Researcher: What is the target, and what sort of site does it offer?

Modeller: It is a carrier domain-containing protein from Cyanobacteriota, and our sequence may be just one domain of it. The site is mostly helical, with some strand residues and a little loop. Every structure and outcome here is a computed prediction, with no experimental confirmation.

Researcher: The target sequence is: MLTTLGKPSSLLHEIRLEKVGEWNLFKFSDTLQLLMESLLEKKKADQLTLEEIVEFETIGELDRIFTYINAMIVAQNANQ

The starting design, an 80-residue minibinder, is: SEEEFVEVLYDFLETFLEDSKKIAKKIKSPRLSKRLRKAINKIEKEVKKRKLSKKELGNFIIILNKEVVKVEKEYAELLQ

Folding the sequences together gives this model.
């Protein structure tokens, strides 16, 4: 269970740094990945509670952050 | 929207700064703790101005993460 809903930063403990080639990229933990998949199945069934809606949106915002930051990491290394 | 994403980045970086302060407090090496707190204070000063672009916010997140990882790695080596 997440302790601080609505803050993508509350998920920092569920983030792992994974070496992919020459880069250290942000990735979701296996635990967070499973949570995402569970929330997605509930969303398809229109069964999310209000708390789960906030949680799903928080994870989505975290994914956007990772996508942007990882792209920056890759771009910075290419300029070396 | 871009403005909404910038606010998401601010929220993430601000919470990351607060979590990093907790890490620095737990580090029992005065040198490594001071090094991390110095990086935190520098970034926090710029964040408080509320004038950072999306790119600048992303760069600060990358910088802070690199510093935390490096300090934690060096501290772990001291504890061996």
């Amino acid at each position: 269970m997440l302790t601080t809903l609505g803050k993508p930063s509350s998920l920092l403990h569920e983030i792992r740094l994974e070496k992919v080639g020459e880069w250290n990229l942000f990735k979701f933990s296996d635990t967070l990945q499973l949570l995402m998949e569970s929330l997605l199945e509930k969303k398809k069934a229109d069964q999310l509670t209000l708390e789960e809606i906030v949680e799903f949106e928080t994870i989505g915002e975290l994914d956007r952050i990772f996508t942007y930051i990882n792209a920056m990491i890759v771009a910075q290394n290419a300029n070396q | 929207s871009e403005e909404e994403f910038v606010e998401v980045l601010y929220d993430f970086l601000e919470t990351f700064l607060e979590d990093s302060k907790k890490i620095a407090k737990k580090i029992k090496s005065p040198r490594l703790s001071k090094r991390l707190r110095k990086a935190i204070n520098k970034i926090e000063k710029e964040v408080k101005k509320r004038k950072l672009s999306k790119k600048e916010l992303g760069n600060f997140i990358i910088i802070l993460n690199k510093e935390v990882v490096k300090v934690e790695k060096e501290y772990a080596e001291l504890l061996q």

Determine whether predicted binding rises after V8->M in the binder.

Modeller: Yes, it rises. The starting design has no reliable placement on the target, whereas this mutant settles with M8, in the binder's first helix, against target E61 and R64. Both are charged at their tips but have hydrocarbon stems, which a long, flexible methionine probably reaches more easily than a short, branched valine. This mutant becomes the current lead.

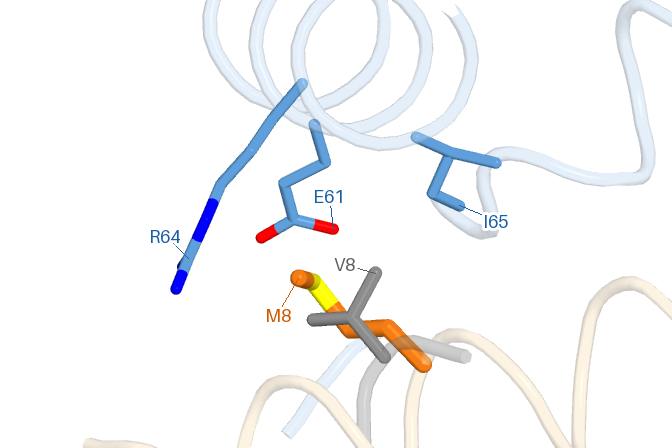
The edit V8->M is shown with the old side chain in gray, the new one in orange, and target E61, R64 and I65 in blue. These views use one predicted model apiece and draw its polar contacts as dashes; a bond that most other predictions lack is treated as absent in the text.

Researcher: True or false: with M8->K, the binder is no longer expected to bind as well as the current lead.

Modeller: True, it is expected to bind less well. Lysine forms a salt bridge with target E61 in place of methionine's packing against E61 and R64. The binder also shifts, so its D19 meets target P8 while its I62 leaves target M72. The charge pair apparently does not repay the lost packing, and M8 stays.

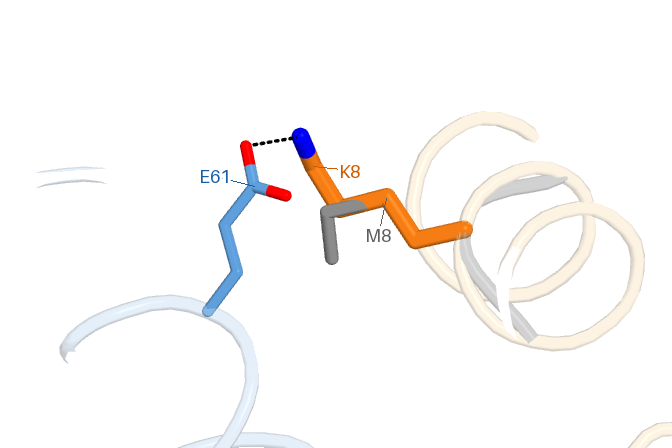
M8->K is shown beside target E61, with the old binder laid onto the new pose.

Researcher: True or false: D11->W strengthens predicted binding.

Modeller: False; predicted binding gets weaker. Binder D11, in the first helix, rests against target K7, while tryptophan lies against target L5 and P8 instead. A small acidic residue may suit the neighbourhood of that positively charged loop residue better than a large ring does, even when the ring finds contacts of its own.

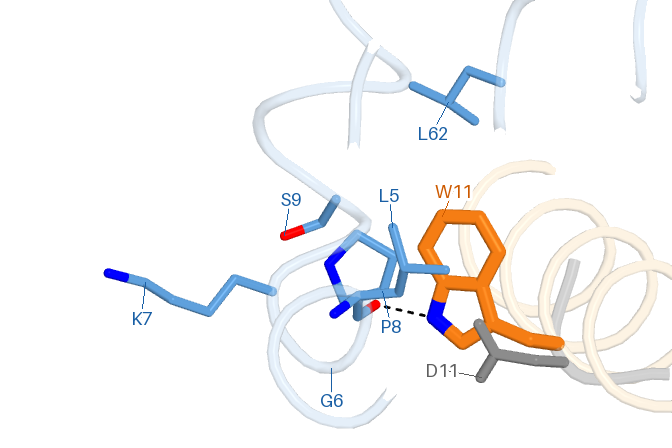
D11->W is shown with target residues including L5, K7 and P8.

Researcher: Is the D11->Y mutant predicted to bind worse than the current lead?

Modeller: Yes, far worse. Where aspartate touches target K7, tyrosine leaves the binder without a dependable pose, so there are no new contacts to interpret. Both aromatic replacements add bulk and remove a negative charge, and either change could be the cost. The binder keeps D11.

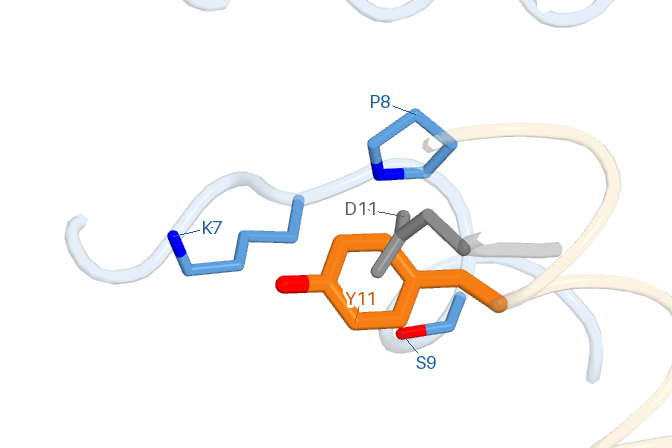
D11->Y is shown with target K7, P8 and S9.

Researcher: How does M8->Y change modelled affinity?

Modeller: It probably lowers it. Tyrosine still leans on target E61 but lacks methionine's contact with target R64. A rigid, flat ring may be less able than a flexible chain to follow the surface formed by those side chains.

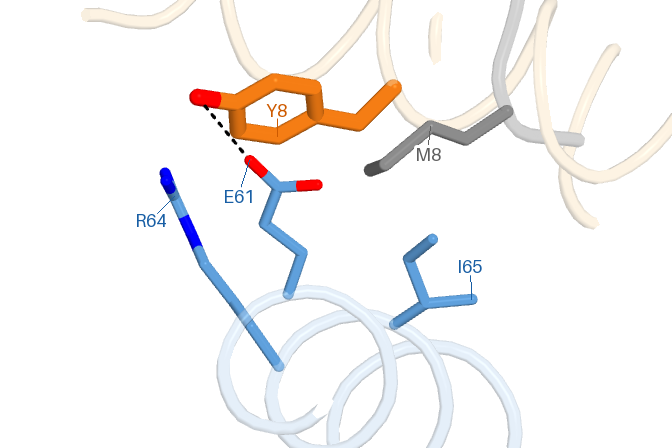
M8->Y is shown with target E61, R64 and I65.

Researcher: Determine whether predicted binding rises after M8->R.

Modeller: No, it stays about flat, so M8 is retained. Arginine preserves the packing against target E61, but brings its positive charge close to target R64, which methionine simply rests against. Perhaps this position favors a flexible chain that lies along E61, as methionine and arginine do and lysine here does not. The contacts do not explain why the like charges cost so little.

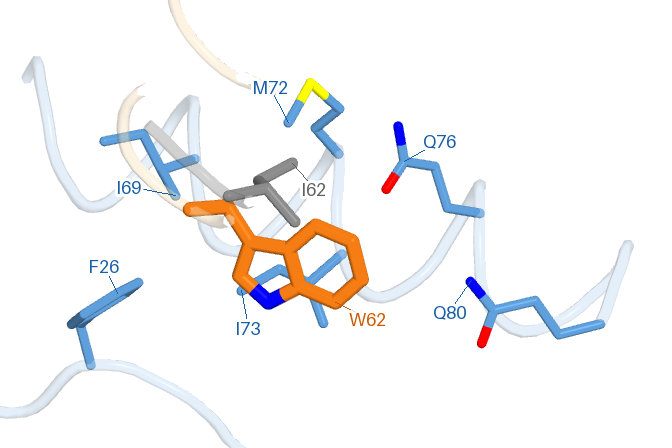
I62->W is shown with target residues including F26, I69, M72 and I73.

Researcher: Take the edit I62->W as coming just before M8->R, on the same current lead. True or false: with it, the binder is no longer expected to bind as well.

Modeller: True, it is expected to bind far less well. I62, in the binder's third helix, sits against target I69, M72 and I73, a hydrophobic patch. With tryptophan, no trustworthy complex emerges. The likely problem is size, since a greasy surface does not necessarily leave room for a double ring. I62 stays.

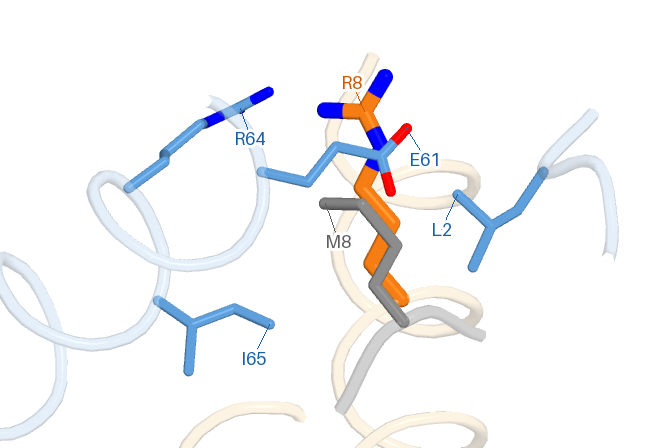
M8->R is shown with target L2, E61, R64 and I65.

Researcher: True or false: F5->E strengthens predicted binding.

Modeller: False; predicted binding gets much weaker. F5, early in the binder's first helix, covers target R64, I65 and Y68, and the glutamate mutant cannot be placed with confidence. An acid might seem a natural partner for R64, but the ring probably matters for burying the nonpolar surface of the isoleucine, the tyrosine and the arginine's stem. Glutamate is poorly suited to that job.

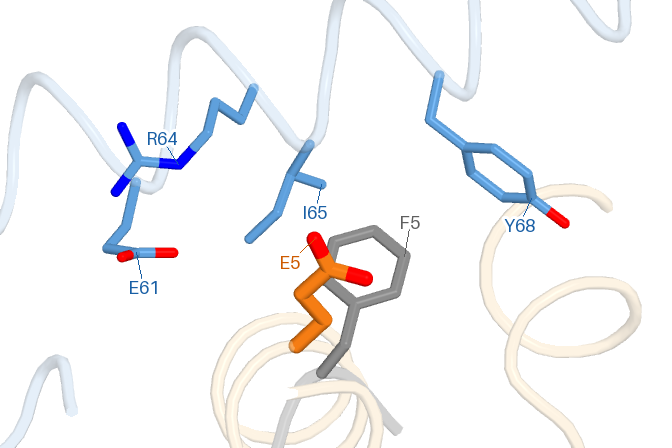
F5->E is shown with target E61, R64, I65 and Y68.

Researcher: Is the I61->L mutant predicted to bind worse than the current lead?

Modeller: Yes, it is worse. From the binder's third helix, I61 touches target F26 and I69, while leucine keeps only I69. The two side chains have the same atoms but branch at different points, so shape seems to matter here beyond being hydrophobic.

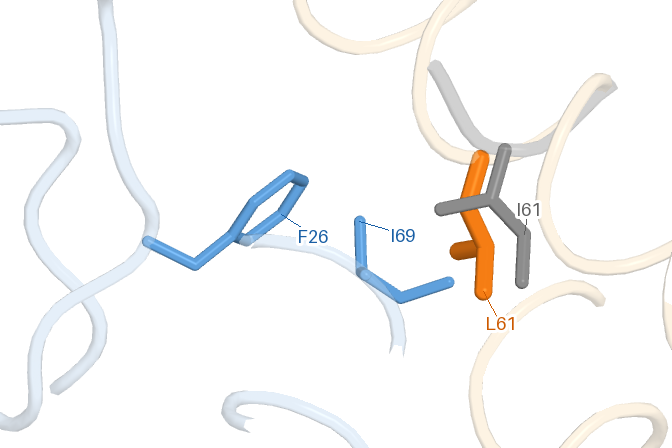
I61->L is shown with target F26 and I69.

Researcher: How does N65->Y change modelled affinity?

Modeller: It probably raises it. N65, in the binder's third helix, already meets target L17 and F26. Tyrosine keeps both, reaches target L12 and forms a hydrogen bond to the backbone of target I15. The ring plausibly suits these hydrophobic residues while the hydroxyl satisfies a polar group on the strand.

The pose moves too. Binder K55 gains a backbone hydrogen bond to target Y68 and contact with target M72, binder I62 trades M72 for target F26, and binder D19 leaves target L12. Some of the gain may come from that rearrangement. Y65 joins M8 in the current lead.

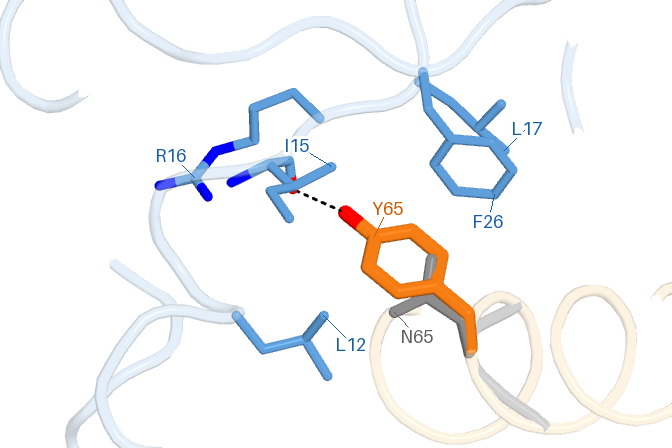
N65->Y is shown with target L12, I15, R16, L17 and F26, with the old binder laid onto the new pose.

Researcher: Determine whether predicted binding rises after K55->I.

Modeller: No, it falls sharply. In the current lead, this third-helix lysine lies against target M72 and has that backbone hydrogen bond to target Y68. With isoleucine, the binder's placement becomes uncertain. A shorter chain that branches near the backbone may be unable to preserve that geometry, however suitable it looks beside a methionine.

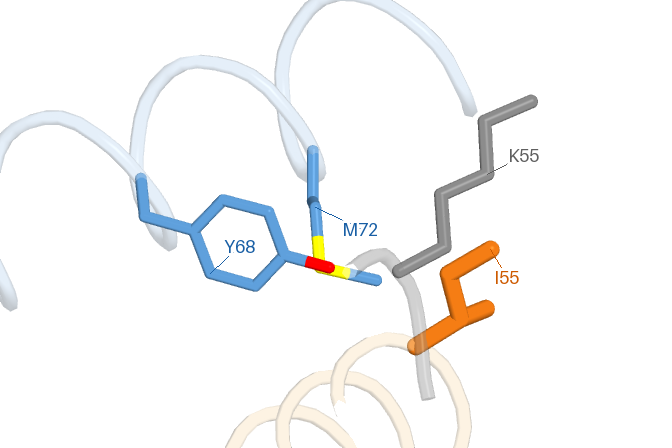
K55->I is shown with target Y68 and M72.

Researcher: True or false: with D19->E, the binder is no longer expected to bind as well as the current lead.

Modeller: True, it is expected to bind much less well. D19, in the binder's first helix, sits against target K7 and P8, whereas glutamate only grazes target H13. In the shifted pose, binder F12 and F16 reach target F26, and binder T15 reaches target L12. However, F12 loses target L62, and binder K55 loses target Y68 and M72. The charge is unchanged, which suggests that the extra length is what fits badly.

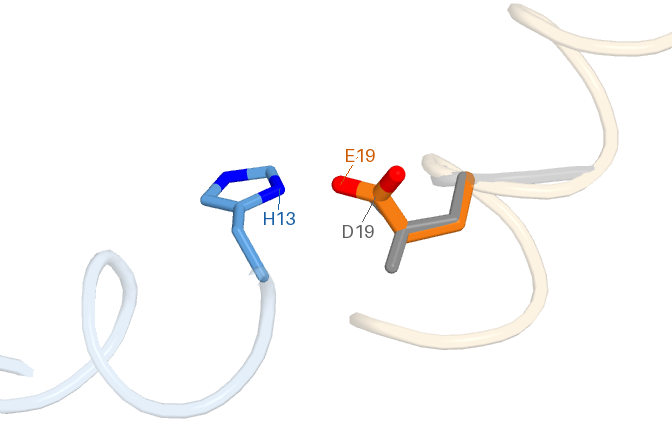
D19->E is shown with target H13, with the old binder laid onto the new pose.

Researcher: True or false: T15->D strengthens predicted binding.

Modeller: True, predicted binding improves greatly. T15, in the binder's first helix, has no consistent contact with the target, while aspartate rests against target K7. Together with binder D11 and D19, on the neighbouring helical turns, it probably creates an acidic stripe that complements the lysine. The new contact alone is modest for so large a gain. D15 is carried forward in the current lead.

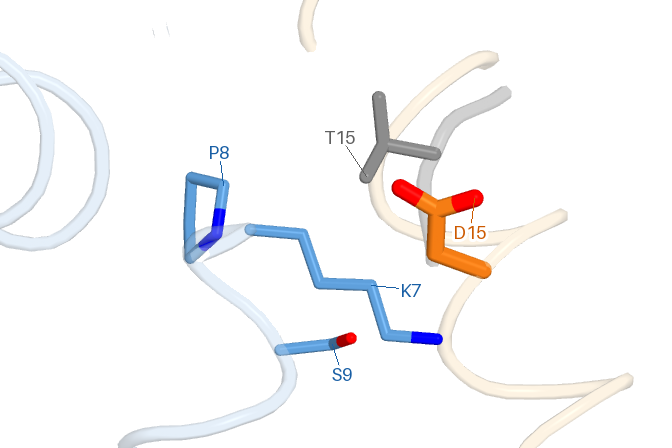
T15->D is shown with target K7, P8 and S9.

Researcher: Is the K54->Q mutant predicted to bind worse than the current lead?

Modeller: No, it is about equivalent. Lysine and glutamine both lie against target Y68 from the binder's third helix, although binder L9 loses its contact with Y68 in the mutant. The positive charge seems dispensable here, but with no clear gain, K54 stays.

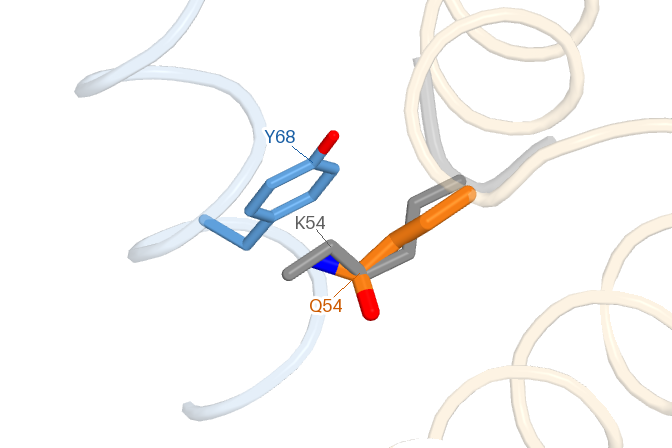
K54->Q is shown with target Y68.

Researcher: How does I62->T change modelled affinity?

Modeller: It probably leaves it unchanged. In the current lead, binder I62 touches target F26, I69 and I73. Threonine keeps only F26, and binder L9 again parts from target Y68. Set beside the tryptophan result, this suggests that the position tolerates shrinking better than growing, though those edits are made on different leads. I62 is retained.

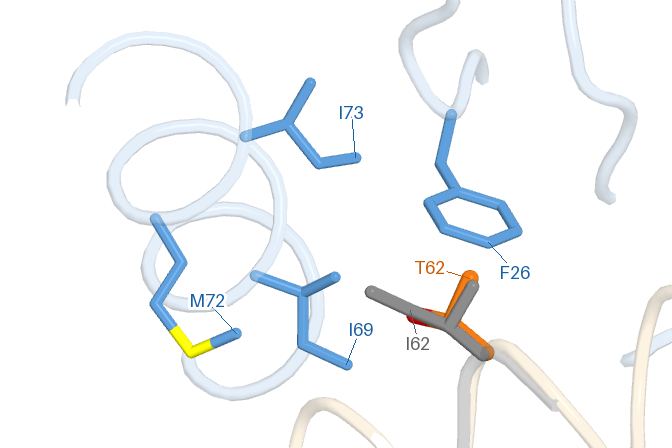
I62->T is shown with target F26, I69, M72 and I73.

Researcher: Determine whether predicted binding rises after F12->I.

Modeller: No, it falls steeply. F12, in the binder's first helix, nestles among target P8, S9 and L12 on one helix and target L62, I65 and F66 on another. The isoleucine mutant has no convincing pose. Although still hydrophobic, isoleucine probably lacks the reach and flat face needed to fill the space between those helices. F12 stays.

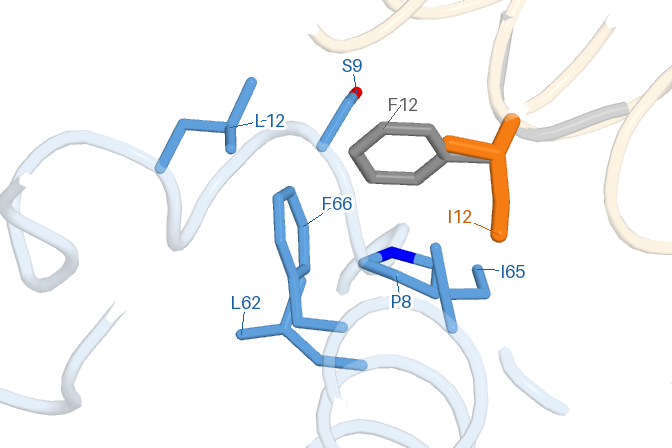
F12->I is shown with target P8, S9, L12, L62, I65 and F66, with the mutant laid onto the earlier design's pose.

Researcher: Which design ranks best overall?

Modeller: The one carrying V8->M + T15->D + N65->Y. It is predicted to bind far better than the start, and its interface is modelled with confidence. Its sequence is: SEEEFVEMLYDFLEDFLEDSKKIAKKIKSPRLSKRLRKAINKIEKEVKKRKLSKKELGNFIIILYKEVVKVEKEYAELLQ

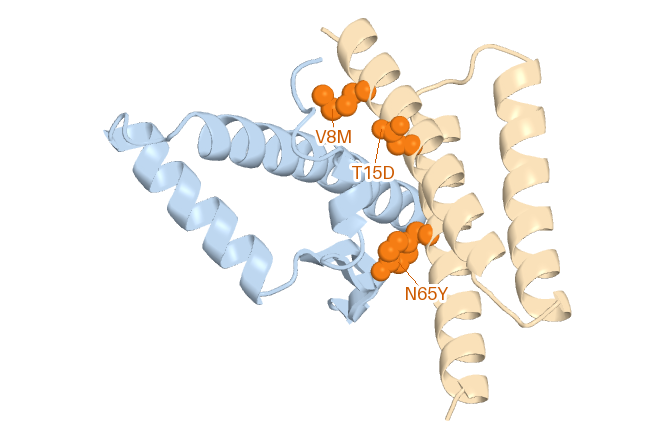
The whole final complex is shown with the target in pale blue, the binder in pale orange, and the side chains that differ from the start as orange spheres.

Researcher: What does this target want from a binder?

Modeller: The predictions favor a hydrophobic face built from the binder's first and third helices, with acidic residues beside the target's K7 loop. On the first helix, they favor F5 over target R64, I65 and Y68, and F12 between the target's helices. Binder position 8 does best with methionine or arginine lying against target E61. Aspartate is favored at binder positions 11, 15 and 19, and in the final complex D19 forms a salt bridge with target K7 and a hydrogen bond with target S9.

On the binder's third helix, they favor K55 beside target Y68 and M72, isoleucine at 61, and a tyrosine at 65 that both covers target L17 and F26 and bonds to the backbone of target I15. There is some freedom at binder positions 54 and 62, which accept glutamine and threonine respectively.

The predictions argue against aromatic bulk at binder position 11, tryptophan at 62, valine, lysine or tyrosine at 8, glutamate at 5, and isoleucine at 12 or 55. They also disfavor leucine at 61 and glutamate at 19, where similar chemistry comes with a different shape or length.